# Refining a nanobody against ribosomal protein uS19

The starting design was a 116-residue nanobody modelled against a largely helical face of uS19, a small ribosomal subunit protein from Chlamydia felis.

Target sequence: MGRSLRKGPFVDHSLIKKVRAMNLLEKKAPIKTWSRRSMITPEMIGHTFEVHNGKKFLTVFVSETMVGHKLGEFSPTRMFKSHPVKKG

Starting nanobody: QLQLVESGGGLVQAGGSMRLSCAASGSISRTYMGWHRQAPGKQRELVAAIFLDVIVYDDSVKGRFTISRDNTKNTVYLQMNSLKVEDTAVYYCARKDISYGRRWYWGQGTQVTVSS

A model of the two together, with the target as the first chain:
Amino acid sequence: MGRSLRKGPFVDHSLIKKVRAMNLLEKKAPIKTWSRRSMITPEMIGHTFEVHNGKKFLTVFVSETMVGHKLGEFSPTRMFKSHPVKKG
Amino acid sequence: QLQLVESGGGLVQAGGSMRLSCAASGSISRTYMGWHRQAPGKQRELVAAIFLDVIVYDDSVKGRFTISRDNTKNTVYLQMNSLKVEDTAVYYCARKDISYGRRWYWGQGTQVTVSS
Repeated sequence: MGRSLRKGPFVDHSLIKKVRAMNLLEKKAPIKTWSRRSMITPEMIGHTFEVHNGKKFLTVFVSETMVGHKLGEFSPTRMFKSHPVKKG
Repeated sequence: QLQLVESGGGLVQAGGSMRLSCAASGSISRTYMGWHRQAPGKQRELVAAIFLDVIVYDDSVKGRFTISRDNTKNTVYLQMNSLKVEDTAVYYCARKDISYGRRWYWGQGTQVTVSS
């Protein structure tokens, strides 16, 4: 039983509560999150998230086609580190 | 279309209590439900709203009003305590789909009048 077996889709509880509160208040302010692992749910459609990629927040607008994916899929973590170059 | 019928409004003295009910013609288990109000000469404003374990209140009613729902009866309630004259308004039951882009859909409203 490896790490690939999951008990079901993960959604960070604090994140989804913020989304629900904003939907109830009809607010559209960006939501900052580090929860790259959270699944995108229908309640998130039309919201803008600022999702941390390990270095900075990238803006992610959620549409219907993104439901079921993870937020982190749209905030890439690949930031190549420059290897040392000889000083001239 | 889902119909919303408000009841329970009327005249009450300041400091009194009143309970509003909203009967929906269909299931409300997957909808955002709420109460809005419109006082004379003012814009309609959100009073309270509920979805699952999330409840929001306007600051002017916190601690005095309580929203609740009964999904088996498709009914939403607003318990109003410590009523003030400024709570006088037409109160509307409202619903919104959880999907992006839907606006609040309101019922016909019920008048609440708080006399001093």

Residues are numbered sequentially along each chain, not by an antibody scheme. All structures were predicted, and every reported effect comes from a computed assessment of the interface, not a measurement.

In CDR2, the second binding loop, Ala49, Phe51, Val54 and Val56 gathered around target Leu24, while Asp53 paired with target Arg20. Tyr32 in CDR1 hydrogen-bonded to target Asn23 and Glu43. In CDR3, Lys96 and Trp104 held target Glu26, while Ile98 and Tyr100 lay along the target from Glu43 to Gly46.

## CDR2 and CDR3 along the target helices

The first candidate changed aspartate 53 to tyrosine and valine 54 to threonine. The aspartate had formed a salt bridge with target Arg20, and the valine had nestled against target Lys17, Arg20, Ala21 and Leu24. The pair was predicted to be neutral and was dropped. Tyr53 only grazed Arg20, but Thr54 hydrogen-bonded to it, perhaps offsetting the lost contacts.

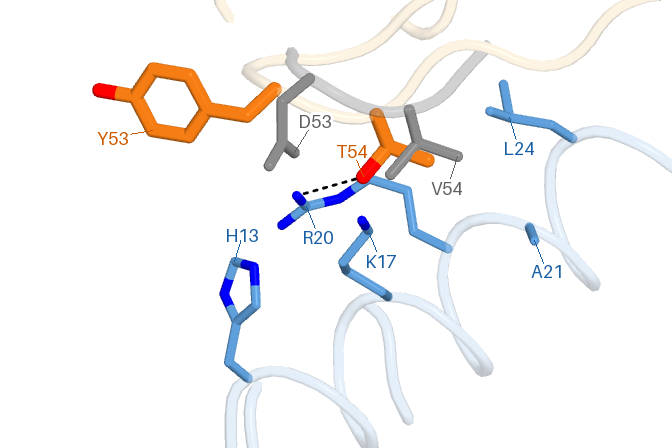
Aspartate 53 to tyrosine and valine 54 to threonine near target Lys17, Arg20 and Leu24, with old side chains gray, new ones orange and target residues blue. The close-ups each come from a single predicted structure, whose polar contacts are dashed; the text goes by what most predictions agree on, which may be fewer bonds.

Next came leucine 52 to lysine and tyrosine 100 to arginine. The leucine had brushed target Arg20, and the tyrosine had rested on target Ile45 and Gly46. Binding was predicted to improve, and both edits were kept. Lys52 sat near the like-charged Arg20 and Arg100 had no stable partner, so the benefit may have been indirect: binder Arg102 gained a hydrogen bond to the target Ile45 backbone.

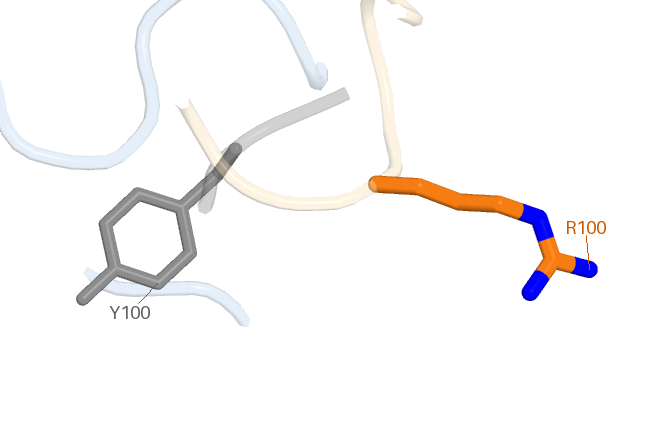
Tyrosine 100 to arginine, with the old binder overlaid on the new pose and no target residue close enough to draw.

Aspartate 53 to glutamate was then paired with aspartate 97 to asparagine. By now Asp53 engaged target His13 and Lys17, while Asp97 had no lasting contact. Predicted to be slightly beneficial, the pair was carried forward. Glu53 leaned on target Lys17 and Lys52 on target Arg20, but several polar bonds disappeared, leaving the gain unexplained.

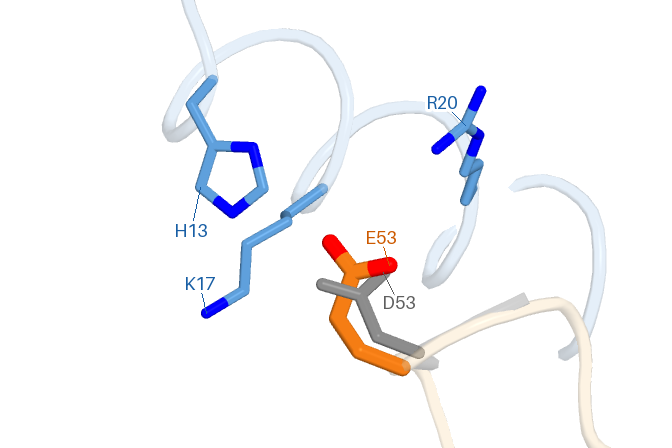
Aspartate 53 to glutamate beside target His13, Lys17 and Arg20.

Another candidate changed phenylalanine 51 to tyrosine and serine 99 to glycine. The ring had touched target Arg20, Leu24 and Glu43, and the serine had skimmed target Pro42. This was predicted to improve binding and became the best design so far. Tyr51 retained only Arg20, while binder Arg102 gained hydrogen bonds to target Asn23 and the Ile45 backbone. Glycine's flexibility may have helped CDR3 settle, though neither edit was tested alone.

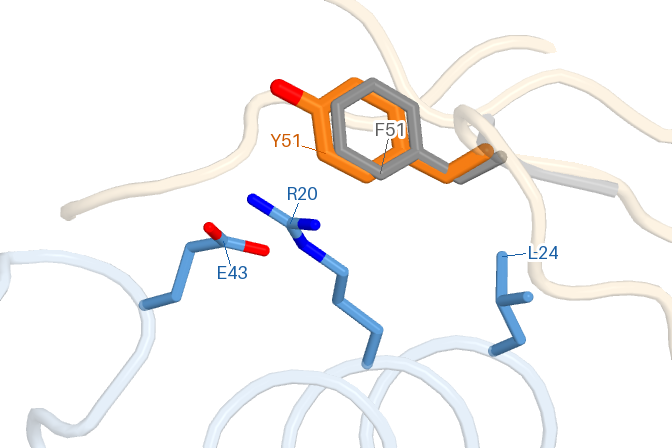
Phenylalanine 51 to tyrosine among target Arg20, Leu24 and Glu43.

## CDR1 and the edges of the interface

Arginine 30 to asparagine altered a residue with no persistent target contact. Predicted binding was essentially unchanged, and the edit was set aside. Asn30 found no partner either.

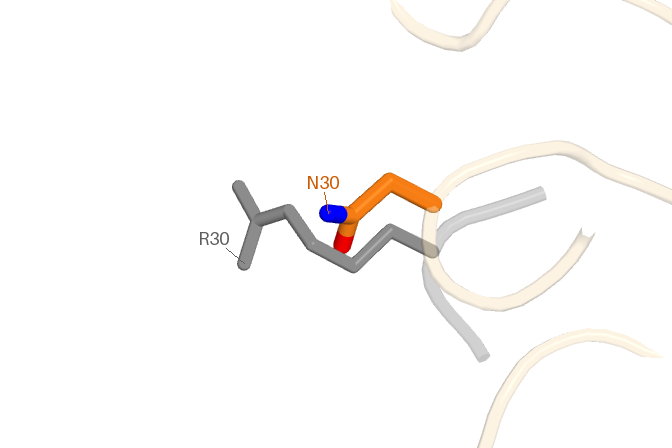
Arginine 30 to asparagine, with no target residue near enough to show.

Arginine 30 to asparagine was then combined with threonine 31 to tyrosine, another position without a regular partner. Together they were predicted to improve binding slightly, and both were retained. Since the asparagine alone had been neutral, Tyr31 probably made the difference, although no new contact showed how.

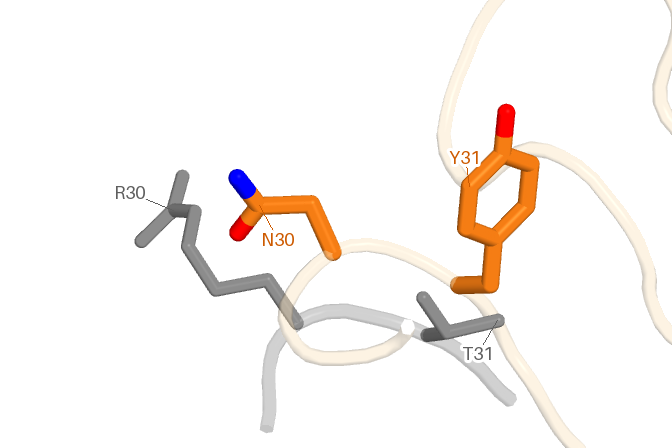
Arginine 30 to asparagine and threonine 31 to tyrosine, with no target residue in range.

Glutamate 53 to serine and arginine 102 to leucine followed. The glutamate had touched target Lys17 and paired with Arg20; the arginine had hydrogen-bonded to target Asn23 and the backbone of Glu43 and Ile45. The candidate was predicted to impair binding and was discarded. Both replacements scarcely reached the target, suggesting that losing both sets of polar bonds together was costly.

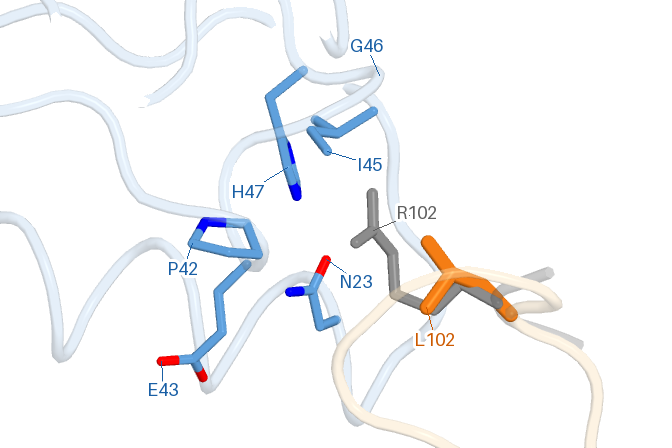
Arginine 102 to leucine near target Asn23, Glu43 and Ile45.

Serine 29 to isoleucine changed a CDR1 residue that made no stable contact. The predicted effect was neutral, so serine stayed. Ile29 also remained unengaged, apparently with nothing to bury its hydrophobic side chain against on the target.

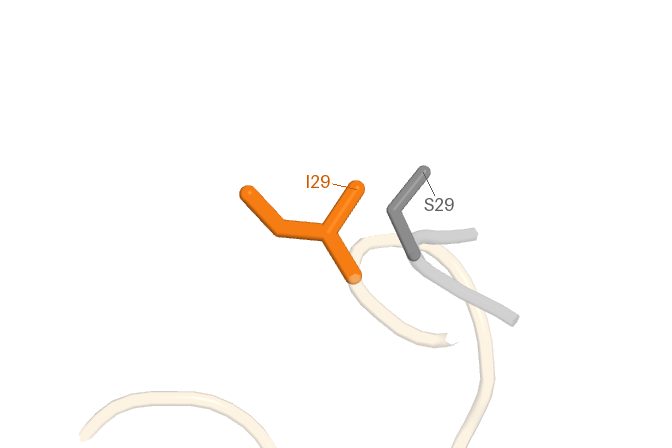
Serine 29 to isoleucine, with no target residue close enough to appear.

## Around target Arg20, Leu24 and Glu43

Tyrosine 51 to phenylalanine came with isoleucine 98 to valine. Both old residues had contacted target Glu43, and the tyrosine also Arg20. With little change in predicted binding, neither edit was adopted. The replacements preserved those contacts, suggesting that the tyrosine hydroxyl was dispensable.

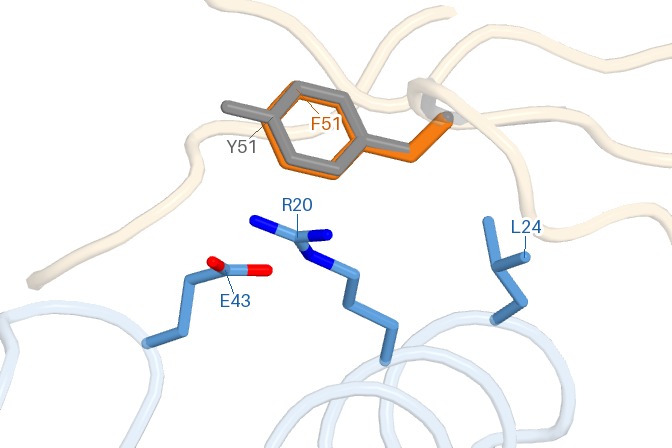
Tyrosine 51 to phenylalanine beside target Arg20, Leu24 and Glu43.

Isoleucine 98 to valine was also tried with glycine 101 to asparagine. The isoleucine had lain against target Glu43, whereas the glycine had no partner. This pair was predicted to be neutral and was left behind. Val98 made only glancing contact, Asn101 nothing lasting, and Arg102 lost its bond to the target Glu43 backbone, so these interactions seemed to matter little.

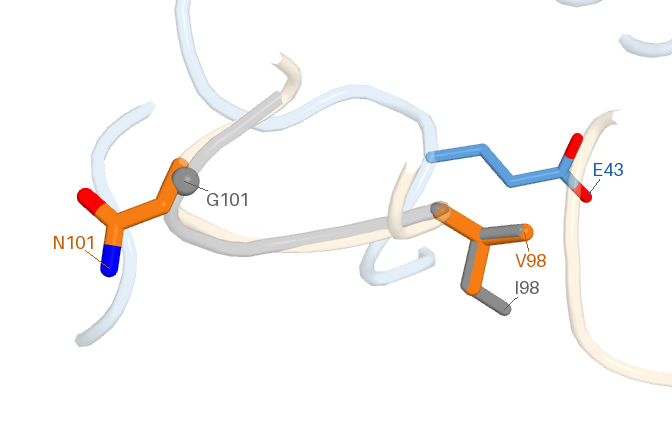
Isoleucine 98 to valine and glycine 101 to asparagine, with target Glu43.

The next candidate changed tyrosine 51 to valine and glutamate 53 to aspartate. The ring had met target Arg20 and Glu43, and the glutamate target Lys17 and Arg20. The edits were predicted to be deleterious and were rejected. Val51 touched target Arg20 and Leu24, while Asp53 hydrogen-bonded to target His13. Losing the ring, the salt bridge or both may have been responsible.

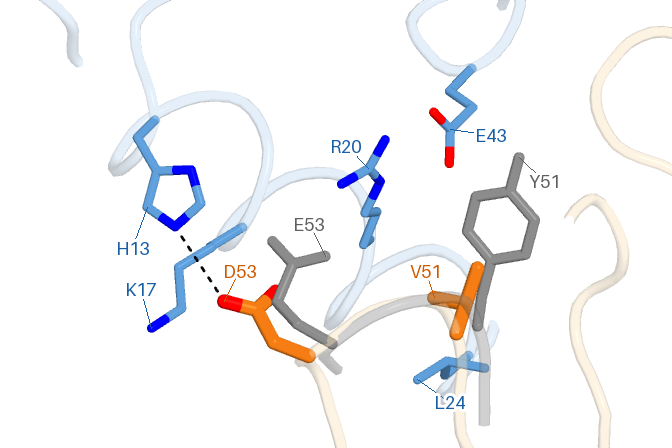
Tyrosine 51 to valine and glutamate 53 to aspartate near target His13, Arg20, Leu24 and Glu43.

Tyrosine 51 to arginine was joined by valine 54 to tyrosine. Both old residues had pressed against target Arg20, the valine also against Lys17, Ala21 and Leu24. Binding was predicted to be severely impaired, and the edits were dropped. No reliable pose emerged. Plausibly, the new arginine was repelled by target Arg20, or the tyrosine was too bulky for valine's place.

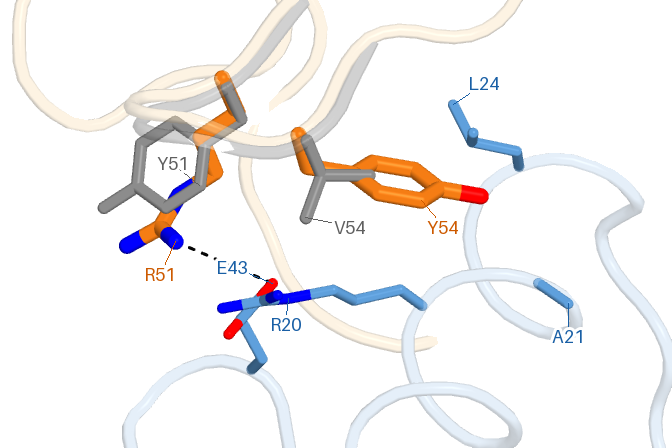
Tyrosine 51 to arginine and valine 54 to tyrosine near target Arg20, Ala21, Leu24 and Glu43, with the old binder overlaid on the new pose.

Valine 54 to aspartate and isoleucine 98 to tryptophan altered the contacts with the target's Leu24 patch and Glu43, respectively. This candidate, predicted to be strongly deleterious, was discarded. It could not be placed on the target with confidence. Burying a charge against nonpolar surface is generally costly, though the large tryptophan could also have contributed.

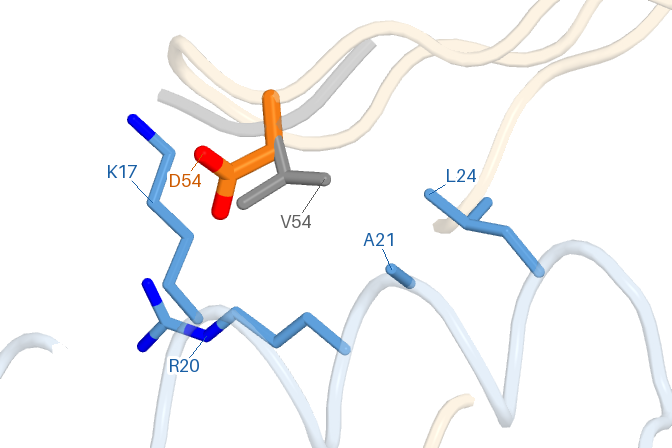
Valine 54 to aspartate with target Lys17, Arg20, Ala21 and Leu24.

Alanine 49 to phenylalanine accompanied tyrosine 51 to glutamate. The alanine had touched target Leu24, and the tyrosine target Arg20 and Glu43. The prediction was a large loss of binding, so neither was kept. The pose was uncertain, but crowding at Leu24 or repulsion from Glu43 would be reasonable explanations.

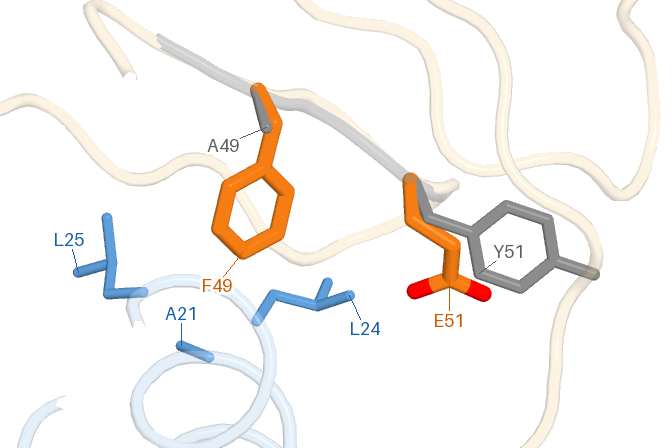
Alanine 49 to phenylalanine and tyrosine 51 to glutamate near target Ala21, Leu24 and Leu25, with the old binder superimposed on the new pose.

## The polar contacts of CDR3 and the CDR2 face

Glutamate 53 to aspartate was combined with arginine 102 to phenylalanine. The glutamate had paired with target Arg20, and the arginine had bonded to target Asn23 and nearby backbone. The result was predicted to be neutral, and the best design so far stood. Phe102 hardly met the target, but Asp53 formed a salt bridge with target Lys17, and Arg100 reached target Lys28 and the backbone of Lys27 and Gly46. These contacts may have compensated for those lost.

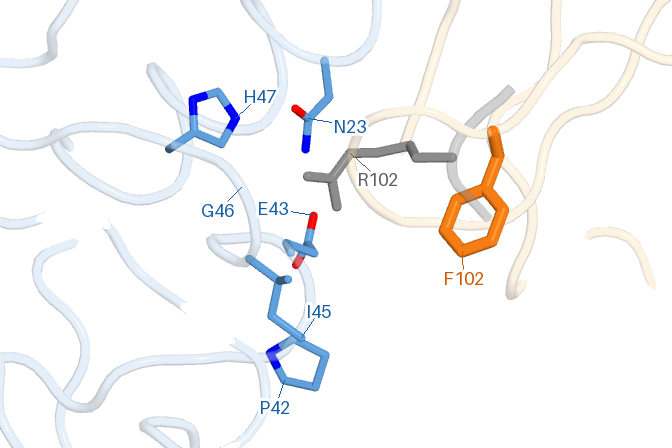
Arginine 102 to phenylalanine near target Asn23, Glu43 and Ile45.

Glycine 101 to aspartate added a charge at a position without a steady partner. It was predicted to be slightly beneficial and was kept. Asp101 made no lasting contact either, so the contacts offered no explanation, though long-range attraction to this basic target is possible.

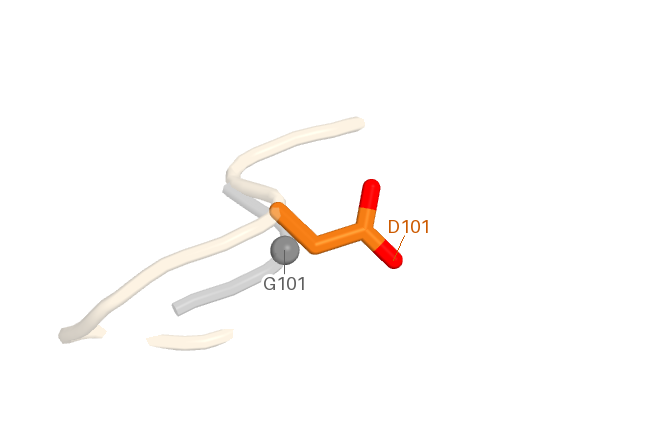
Glycine 101 to aspartate, with no target residue near enough to draw.

Tyrosine 51 to tryptophan and valine 54 to leucine enlarged two residues that together had covered target Lys17, Arg20, Ala21, Leu24 and Glu43. They were predicted to impair binding greatly and were rejected. No dependable pose remained, suggesting that this face lacked room for both larger side chains, even hydrophobic ones.

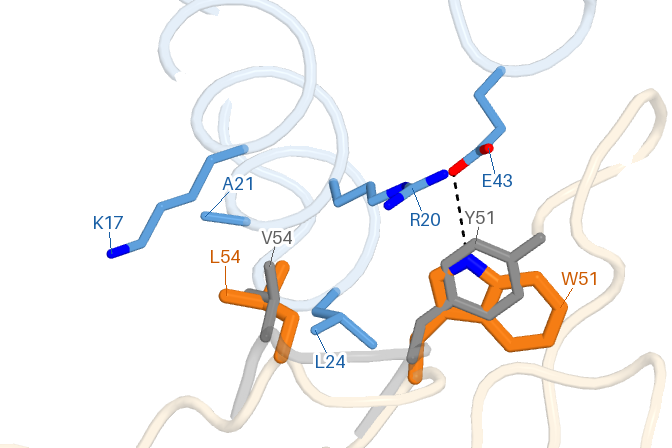
Tyrosine 51 to tryptophan and valine 54 to leucine among target Lys17, Arg20, Ala21, Leu24 and Glu43.

Valine 54 to glutamine was tried with lysine 96 to asparagine. The valine had sat on the target's Leu24 patch, while the lysine had paired with target Glu26 and bonded to the Asn23 backbone. The pair was predicted to be highly deleterious and was not retained. Gln54 hydrogen-bonded to the target Lys17 backbone but left Ala21 and Leu24, and Asn96 had no stable contact. Lost nonpolar packing, the lost salt bridge or both probably caused the decline.

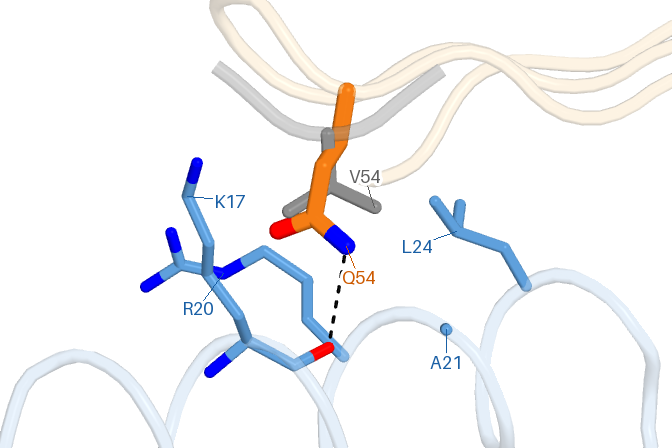
Valine 54 to glutamine beside target Lys17, Arg20, Ala21 and Leu24.

## The whole interface

Best design overall: QLQLVESGGGLVQAGGSMRLSCAASGSISNYYMGWHRQAPGKQRELVAAIYKEVIVYDDSVKGRFTISRDNTKNTVYLQMNSLKVEDTAVYYCARKNIGRDRRWYWGQGTQVTVSS

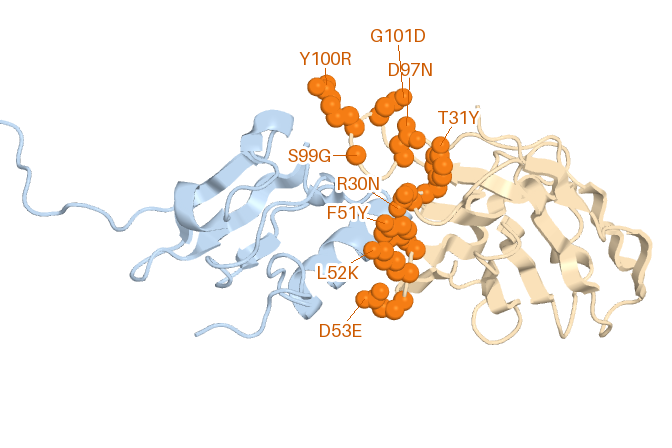
The final complex, with the target pale blue, the binder pale orange and side chains that differ from the start as orange spheres.

This design carried Asn30, Tyr31, Tyr51, Lys52, Glu53, Asn97, Gly99, Arg100 and Asp101. It was predicted to bind far better than the start, with moderate confidence in the modelled interface, where Arg100 now formed a salt bridge with target Glu64.

The predictions favor a binder that covers target Leu24 and its neighbours with compact nonpolar side chains at 49, 54 and 56, beside phenylalanine or tyrosine at 51. Around that core, they favor an acid at 53 for target Lys17 or Arg20, Tyr32 for target Asn23 and Glu43, and Lys96 and Trp104 for target Glu26, although positions 32, 56 and 104 were never varied. Arginines at 100 and 102 offer further polar bonds, with the latter apparently replaceable when other contacts compensate. On the evidence of paired edits, the predictions argue against adding bulk or charge across 49, 51 and 54, and against giving up the surrounding salt bridges and hydrogen bonds without replacement.